The target was a YopX family protein from Acidaminococcus fermentans, and the sequence used may represent just one domain of it. Its binding site combined β-strands bearing several aromatic side chains with neighbouring loops rich in acidic residues.

Target sequence: MTRREILFRGYCPDEKRWVYGYYLKHKGCPEDGIEGCEAIGEPQKDLWFDWKEIDPLTLGQYSGFEDRYGAPLYDGDVVWVLDVLDKKRKREGTIRYLEKMGGWVVELKKPTSAEINVHAGTPELRHYVRRCEKAYDVLKERTIYDDYIRRWTMEEVAN

Starting binder, a helical miniprotein of 65 residues: GYTKKERKKNLVFNSLVIIQRLAQAGKDLDDEELMNEVVSQISKLMPSVPREELVEAYRIAKKML

Backbone model:
């Protein structure tokens, strides 16, 4: 078992873009002009990182899984998954870490009655659980933060 | 390009990361040895930054540990 990197993403309001990398939360050193913040260090080369302050509400951990095209999947990604029984059917869901399961899942938006009954003993999980074991069946589309930070564009709708 | 504030913050945060990685590697360095190693690593990547500025960033990073 190889060690997975502990990686994060967050939205940088100053640069109006998502940043990806290593996460740092610190009280700072105010007497020296370093205010407390949450930041993501974008790796450059060797040990250098470009540190960007982020909106803490947008912080999301890398799941360790990638979508069908190799794009990394983070907590809060909105995805399509292919139905197990009907590969022409796409199901919408959100990448989540569920502590009670100890794992990464796709939380389905509209689970079927059968899916609801599978997890009857765990109500918060019974409607939503599909483990991220084969991410190649997953296709990232957007994040739950798109409306919050207004990242949707007319071009995506027209295409 | 970094603003002056962004440059200082980046130097401090990168110094902090190097200090932590050296500690995780089991290096038993006194403060002067540690400072010299951190400054050396950063100066190789940022040769135009004066040494005094790198030393200041190191000392701030140490206070944040």
């Amino acid at each position: 078992m190889t060690r997975r990197e502990i990686l994060f993403r967050g939205y940088c309001p100053d640069e109006k873009r998502w940043v990806y990398g290593y996460y740092l939360k610190h009280k700072g050193c105010p007497e020296d002009g370093i205010e407390g913040c949450e930041a993501i260090g974008e790796p450059q080369k060797d040990l250098w990182f470009d540190w960007k302050e982020i909106d803490p509400l947008t912080l999301g951990q890398y799941s360790g899984f990638e979508d069908r095209y190799g794009a990394p999947l983070y907590d809060g990604d909105v995805v399509w998954v292919l139905d197990v029984l009907d590969k022409k059917r796409k199901r919408e869901g959100t990448i989540r870490y569920l502590e009670k399961m100890g794992g990464w899942v796709v939380e389905l938006k509209k689970p079927t009655s059968a899916e609801i009954n599978v997890h009857a003993g765990t109500p918060e999980l019974r409607h939503y659980v599909r483990r991220c074991e084969k991410a190649y069946d997953v296709l990232k589309e957007r994040t739950i933060y798109d409306d919050y930070i207004r990242r949707w564009t007319m071009e995506e709708v027209a295409n | 390009g970094y603003t002056k504030k962004e440059r200082k913050k980046n130097l401090v945060f990168n110094s902090l990361v190097i200090i932590q990685r050296l500690a995780q590697a089991g290096k038993d360095l006194d403060d002067e040895e540690l400072m010299n190693e951190v400054v050396s690593q950063i100066s190789k990547l940022m040769p135009s930054v004066p040494r005094e500025e790198l030393v200041e960033a190191y000392r701030i990073a140490k206070k944040m540990l």

The strands contributed the target's Leu24, His26, Trp48, Phe49, Trp51 and Glu53, among others, and the loops included Cys29, Asp32 and Ile34. Each variant was compared with the parent sequence, meaning the best design up to that point. Every structure here, like every gain, loss or lack of change, was computed rather than measured.

## Variant 1: position 63

With tyrosine in place of Lys63, the binder came out behind in the prediction, and the edit was dropped. The lysine, in the third helix, had lain against the target's Cys29 and formed a salt bridge with Asp32. Tyrosine cannot supply that positive charge, although its own contacts were uncertain because it could not be placed reliably.

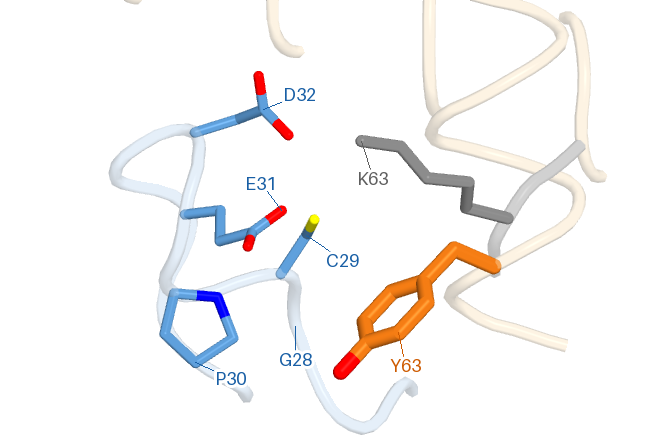
Tyrosine (orange) in place of the binder's Lys63 (gray), with target residues including Cys29, Glu31 and Asp32 in blue. Throughout, dashed lines are the polar contacts of just the one model drawn; only those that persist from model to model count as bonds in the text.

## Variant 2: position 13

Alanine in place of Phe13 improved predicted binding and entered the parent sequence. The phenylalanine, in the first helix, had touched the target's Leu24, Ile34, Cys37 and Trp51, whereas alanine reached only Trp51. Its neighbours gained, however: the binder's Leu16 met His26, Val17 met Leu24, and Asn14 hydrogen-bonded to Trp51. The bulky ring may have been holding the helix away from the target.

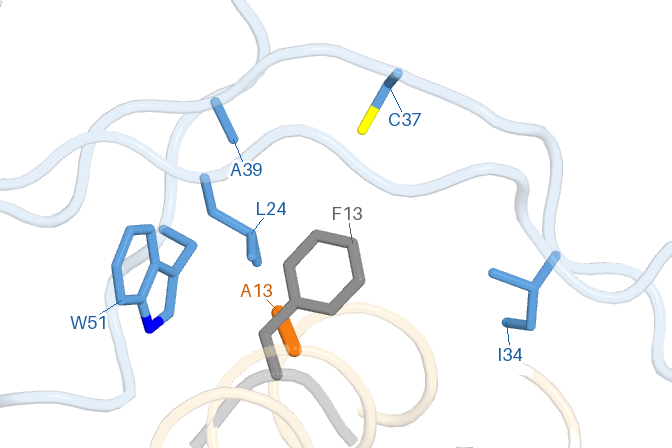
Alanine in place of Phe13, with the target's Leu24, Ile34, Cys37 and Trp51.

## Variant 3: positions 45 and 46

Asparagine in place of Leu45, together with glutamine in place of Met46, gave a better predicted binder, and both were kept. Position 45, in the second helix, rested on the target's Trp48 before and after. In the adjoining loop, glutamine also reached Trp48, where methionine had no lasting contact in the parent sequence. Polar amides may suit this edge of the site, but neither edit could be credited alone.

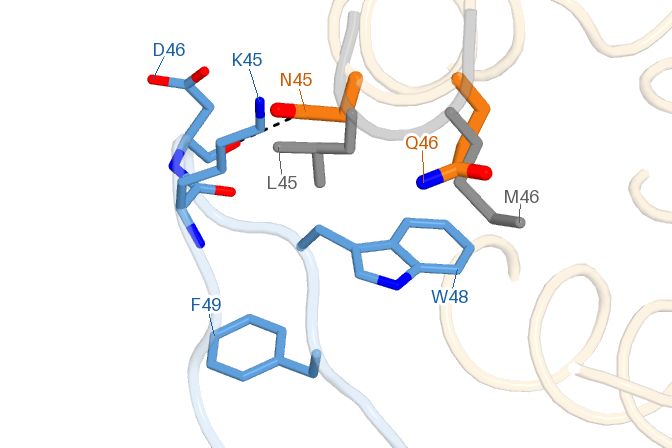
Asparagine and glutamine in place of Leu45 and Met46, with the target's Lys45, Asp46, Trp48 and Phe49.

## Variant 4: positions 14 and 17

Glutamate in place of Asn14 and leucine in place of Val17 greatly reduced predicted binding, so neither was retained. Glutamate touched the target's Phe49 but lost asparagine's hydrogen bonds to the Phe49 backbone and to Trp51. Leucine traded the target's Leu24 for Phe49, and the binder's positions 10 and 11 lost contact with Trp48. Either a charge among aromatic rings or the added bulk could have displaced the helix.

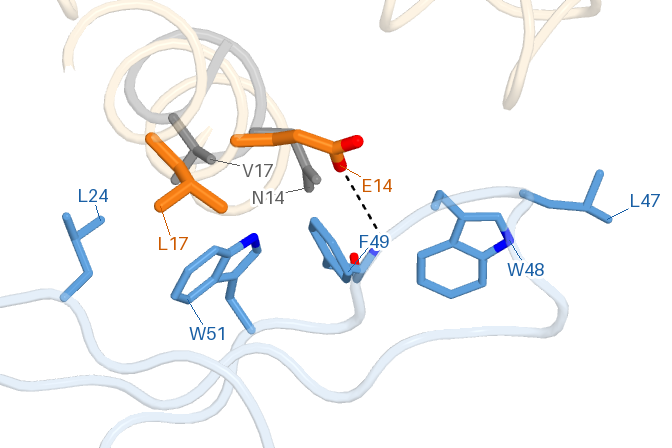
Glutamate and leucine in place of Asn14 and Val17, with the target's Leu24, Trp48, Phe49 and Trp51.

## Variant 5: position 10

Glutamine in place of Asn10 was predicted to be advantageous and was carried forward. It preserved the contact with the target's Trp48 and the hydrogen bond to the Trp51 backbone, and added packing against Trp51. The extra methylene probably let the amide keep its partner while covering more aromatic surface. Elsewhere, the binder's Met64 gained contact with Ile34, while Asn14 lost its bond to Trp51.

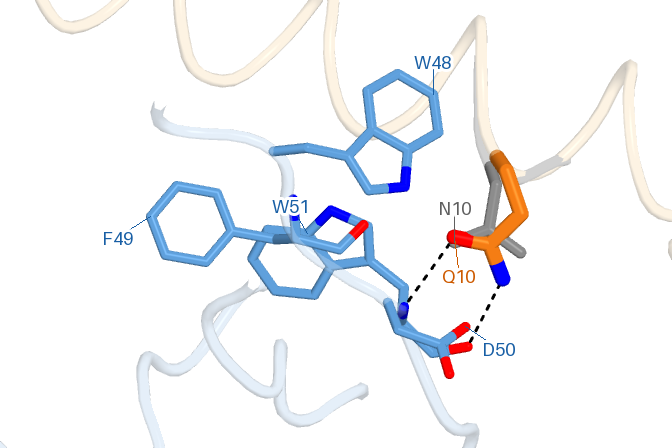
Glutamine in place of Asn10, with the target's Trp48, Phe49, Asp50 and Trp51.

## Variant 6: positions 13 and 21

Predicted binding was essentially unchanged with serine in place of Ala13 and leucine in place of Arg21, and the parent sequence stood. Serine sat against the target's Trp51 as alanine had, consistent with a preference for small residues there. Arginine had only grazed the target's Leu47, and leucine found no regular partner.

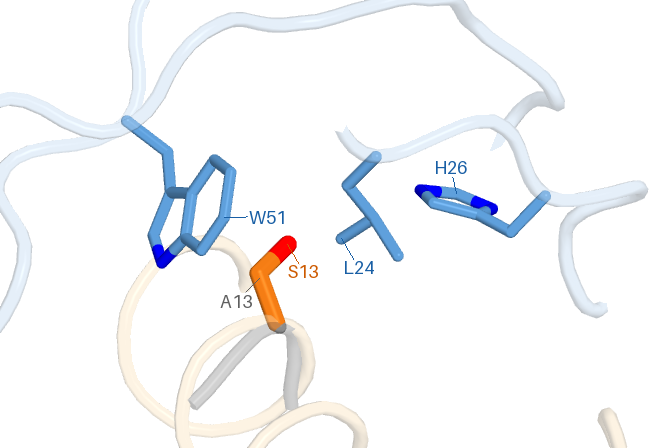
Serine in place of Ala13, with the target's Leu24, His26 and Trp51.

## Variant 7: positions 8 and 45

A variant with asparagine in place of Lys8 and isoleucine in place of Asn45 was predicted to bind more weakly and was discarded. The lysine had hydrogen-bonded to the target's Asp32 backbone and leaned on Asp32 and Ile34; the shorter asparagine merely brushed Ile34. Isoleucine touched the target's Asp46 and Trp48 but could not reproduce the bond that Asn45 by then made to the target's Lys45 backbone. Either lost bond might have mattered.

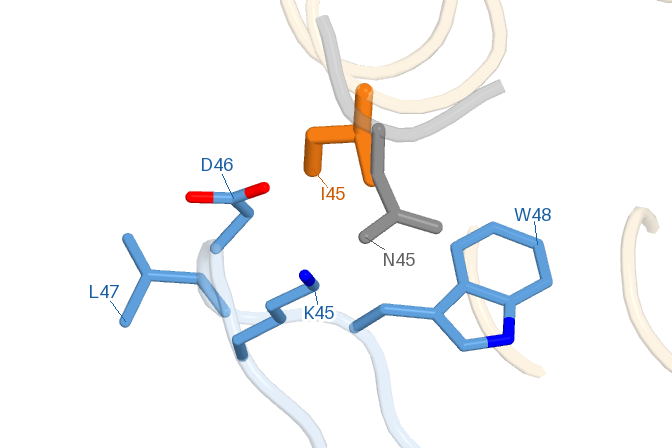
Isoleucine in place of Asn45, with the target's Lys45, Asp46 and Trp48.

## Variant 8: positions 10 and 63

Threonine in place of Gln10, paired with glutamine in place of Lys63, came out far behind in the prediction, and both were rejected. Threonine still met the target's Trp48 but lost the packing and backbone bond at Trp51, presumably for lack of reach. Glutamine only skimmed the target's Lys27, Cys29 and Glu31, leaving Asp32 without its salt bridge. Separate parts of the interface thus changed at once, and the blame could not be divided.

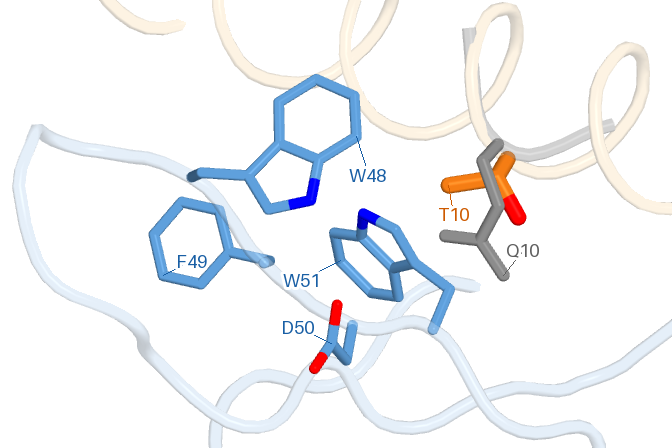
Threonine in place of Gln10, with the target's Trp48, Asp50 and Trp51.

## Variant 9: positions 13 and 64

Valine in place of Ala13 with tyrosine in place of Met64 made a much poorer predicted binder, which was set aside. Methionine had nestled among the target's His26, Gly28, Cys29 and Ile34. Tyrosine kept only Cys29 of these, though it hydrogen-bonded to Glu31. Valine still touched the target's Trp51, but the binder's Leu16 came away from Leu24 and His26. Crowding at position 13, a poor fit for the rigid ring, or both could have been responsible.

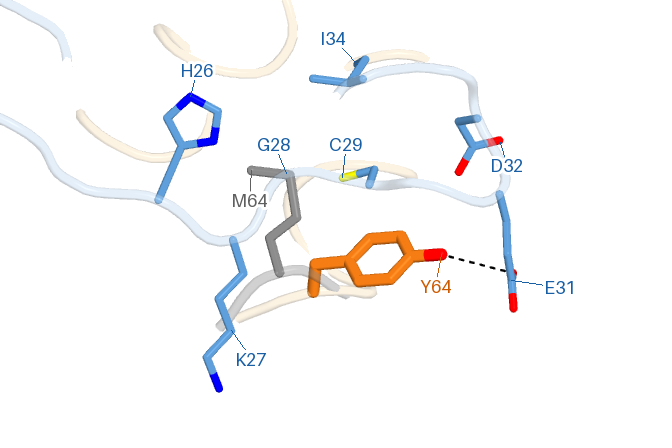
Tyrosine in place of Met64, with the target's His26, Gly28, Cys29, Glu31 and Ile34.

## Variant 10: position 14

Methionine in place of Asn14 reduced predicted binding and was not adopted. It spread over the target's Trp48, Phe49 and Trp51, but the hydrogen bond to the Phe49 backbone disappeared, and the binder's Gln10 slipped off Trp48. This single edit suggested that a well-placed polar group was worth more here than wider hydrophobic contact.

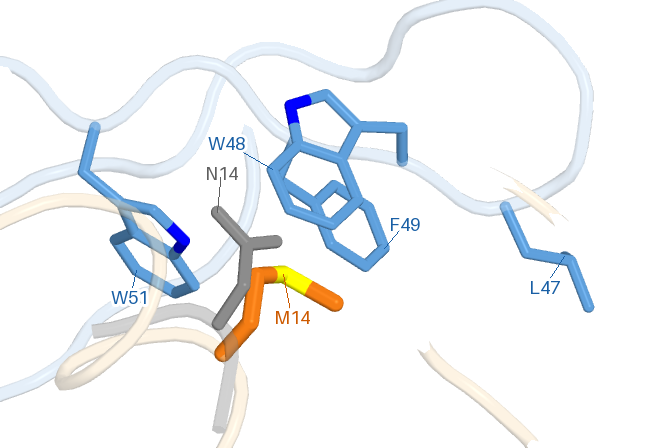
Methionine in place of Asn14, with the target's Trp48, Phe49 and Trp51.

## Variant 11: position 21

Methionine in place of Arg21 made no real difference to predicted binding, so arginine stayed. Its faint contact with the target's Leu47 vanished, and methionine made no persistent one. As with leucine earlier, this position appeared to contribute little.

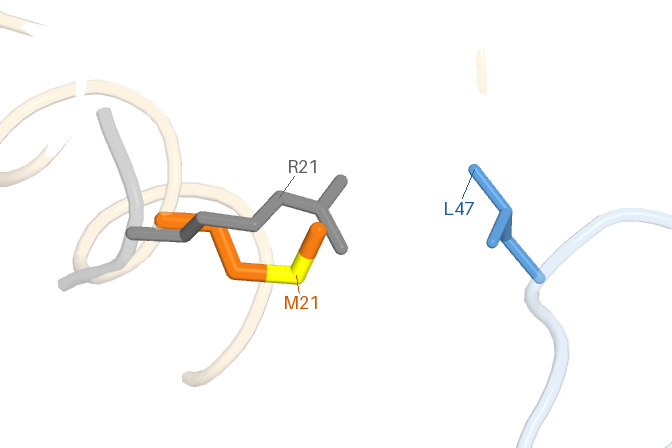
Methionine in place of Arg21, with the target's Leu47.

## Variant 12: position 42

Valine in place of Ile42 was predicted to be tolerated but was not taken up. This second-helix residue went from grazing the target's Trp48 to resting against it, while the binder's Gln10 lost its own contact with that ring. The small shifts may have cancelled out.

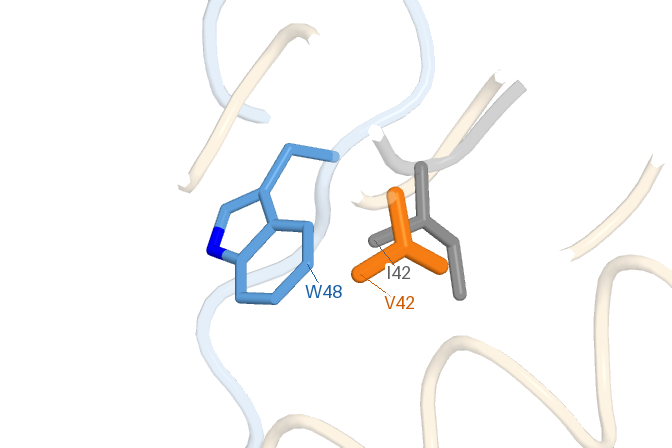
Valine in place of Ile42, with the target's Trp48.

## Variant 13: positions 6 and 14

Asparagine in place of Glu6 and tyrosine in place of Asn14 were together predicted to be severely damaging, and neither was kept. Position 6 gave up only a marginal contact with the target's Trp51. Tyrosine stayed on the target's Trp48 but bonded to the backbone of Leu47 rather than Phe49, and the binder's Tyr2 lost its bond to Asp50. The earlier results at position 14 made tyrosine the likelier cause, without proving it.

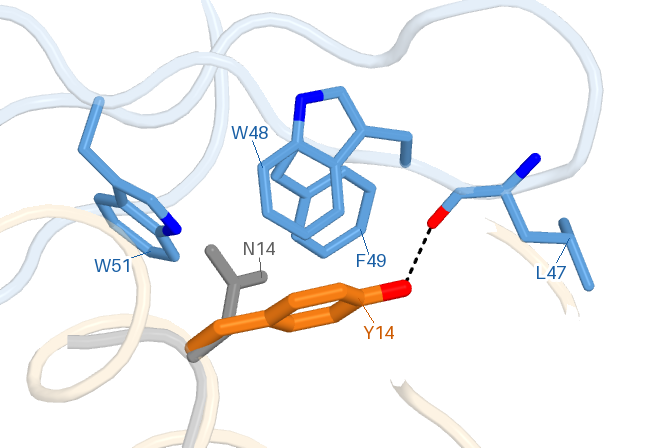
Tyrosine in place of Asn14, with the target's Leu47, Trp48 and Phe49.

## Variant 14: position 17

With alanine in place of Val17, predicted binding stayed about level, and valine was retained. Alanine held on to the target's Trp51 but no longer reached Leu24. The binder's Asn14 regained its hydrogen bond to Trp51, which may have compensated.

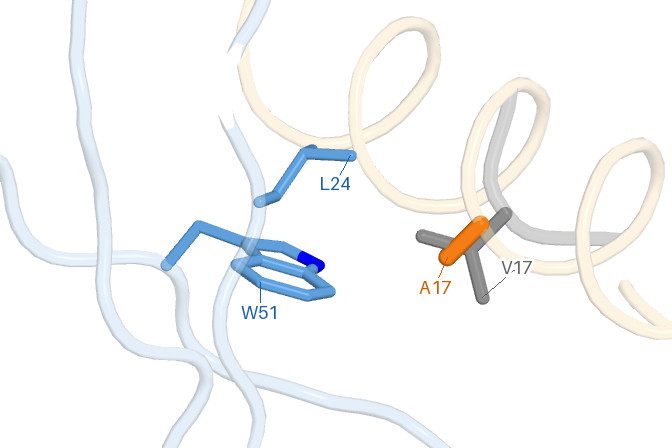
Alanine in place of Val17, with the target's Leu24 and Trp51.

## Variant 15: position 9

Isoleucine in place of Lys9 left predicted binding much as it was, and the parent sequence remained. A salt bridge to the target's Glu53 gave way to a glancing contact with Ile34. Ion pairs exposed to water often contribute little, which might explain why this one was dispensable.

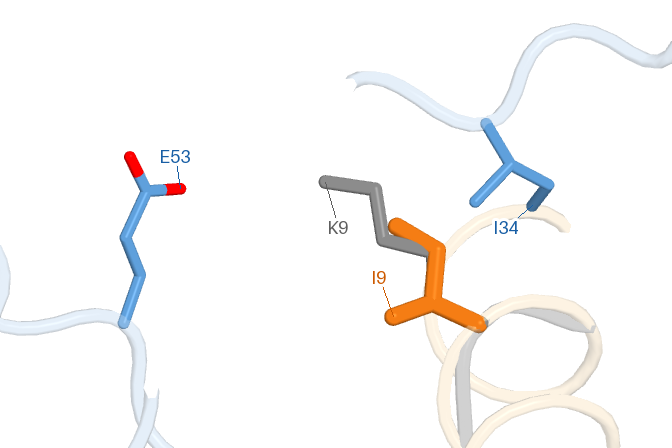
Isoleucine in place of Lys9, with the target's Ile34 and Glu53.

## Variant 16: positions 10 and 45

The variant carrying methionine in place of Gln10 and arginine in place of Asn45 was predicted to bind far more weakly and was dropped. Methionine lay against the target's Trp48, Asp50 and Trp51, and arginine against Trp48, yet the hydrogen bonds to the target's Trp51 and Lys45 backbones were both gone. Packing apparently did not make up for them, though the edits' separate effects remained unknown.

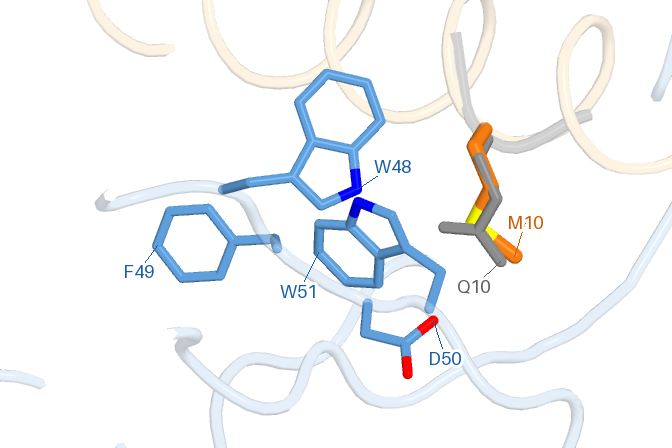
Methionine in place of Gln10, with the target's Trp48, Asp50 and Trp51.

## What the predictions favored

The best design was variant 5, which combined Gln10, Ala13, Asn45 and Gln46. It came out far ahead of the starting binder in the prediction, with a confidently modelled interface.

Final sequence: GYTKKERKKQLVANSLVIIQRLAQAGKDLDDEELMNEVVSQISKNQPSVPREELVEAYRIAKKML

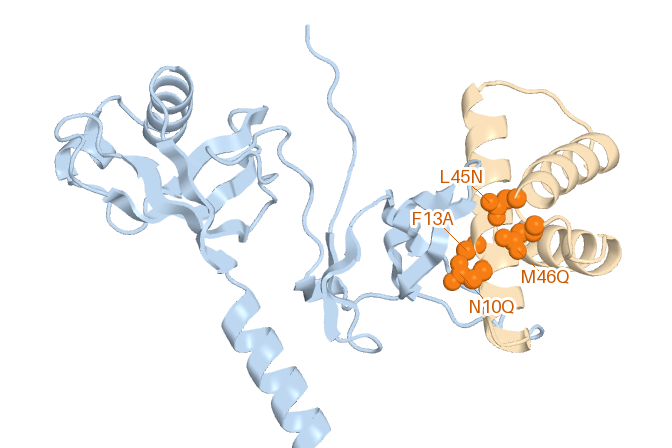
The whole final complex, with the target in pale blue, the binder in pale orange and side chains that differ from the start as orange spheres.

Along the target's Trp48 to Trp51 strand, the predictions favored amides that both packed on the tryptophans and bonded to the backbone: the binder's Gln10 and Asn14. They favored a very small residue at position 13, with the binder's Leu16 and Val17 reaching the target's Leu24. Asparagine and glutamine at binder positions 45 and 46 were preferred as a pair beside Trp48.

At the target's acidic loop, the predictions supported keeping the binder's Lys63 opposite Asp32. The long lysine at position 8 and flexible methionine at 64 also looked worth preserving, though each was changed only alongside another edit. Positions 9, 21 and 42 tolerated the replacements tried, and position 17 accepted alanine. The changes to avoid, by these predictions, were bulk at position 13, loss of the positive charge at 63, and side chains that gave up hydrogen bonds to the target's backbone in exchange for more packing.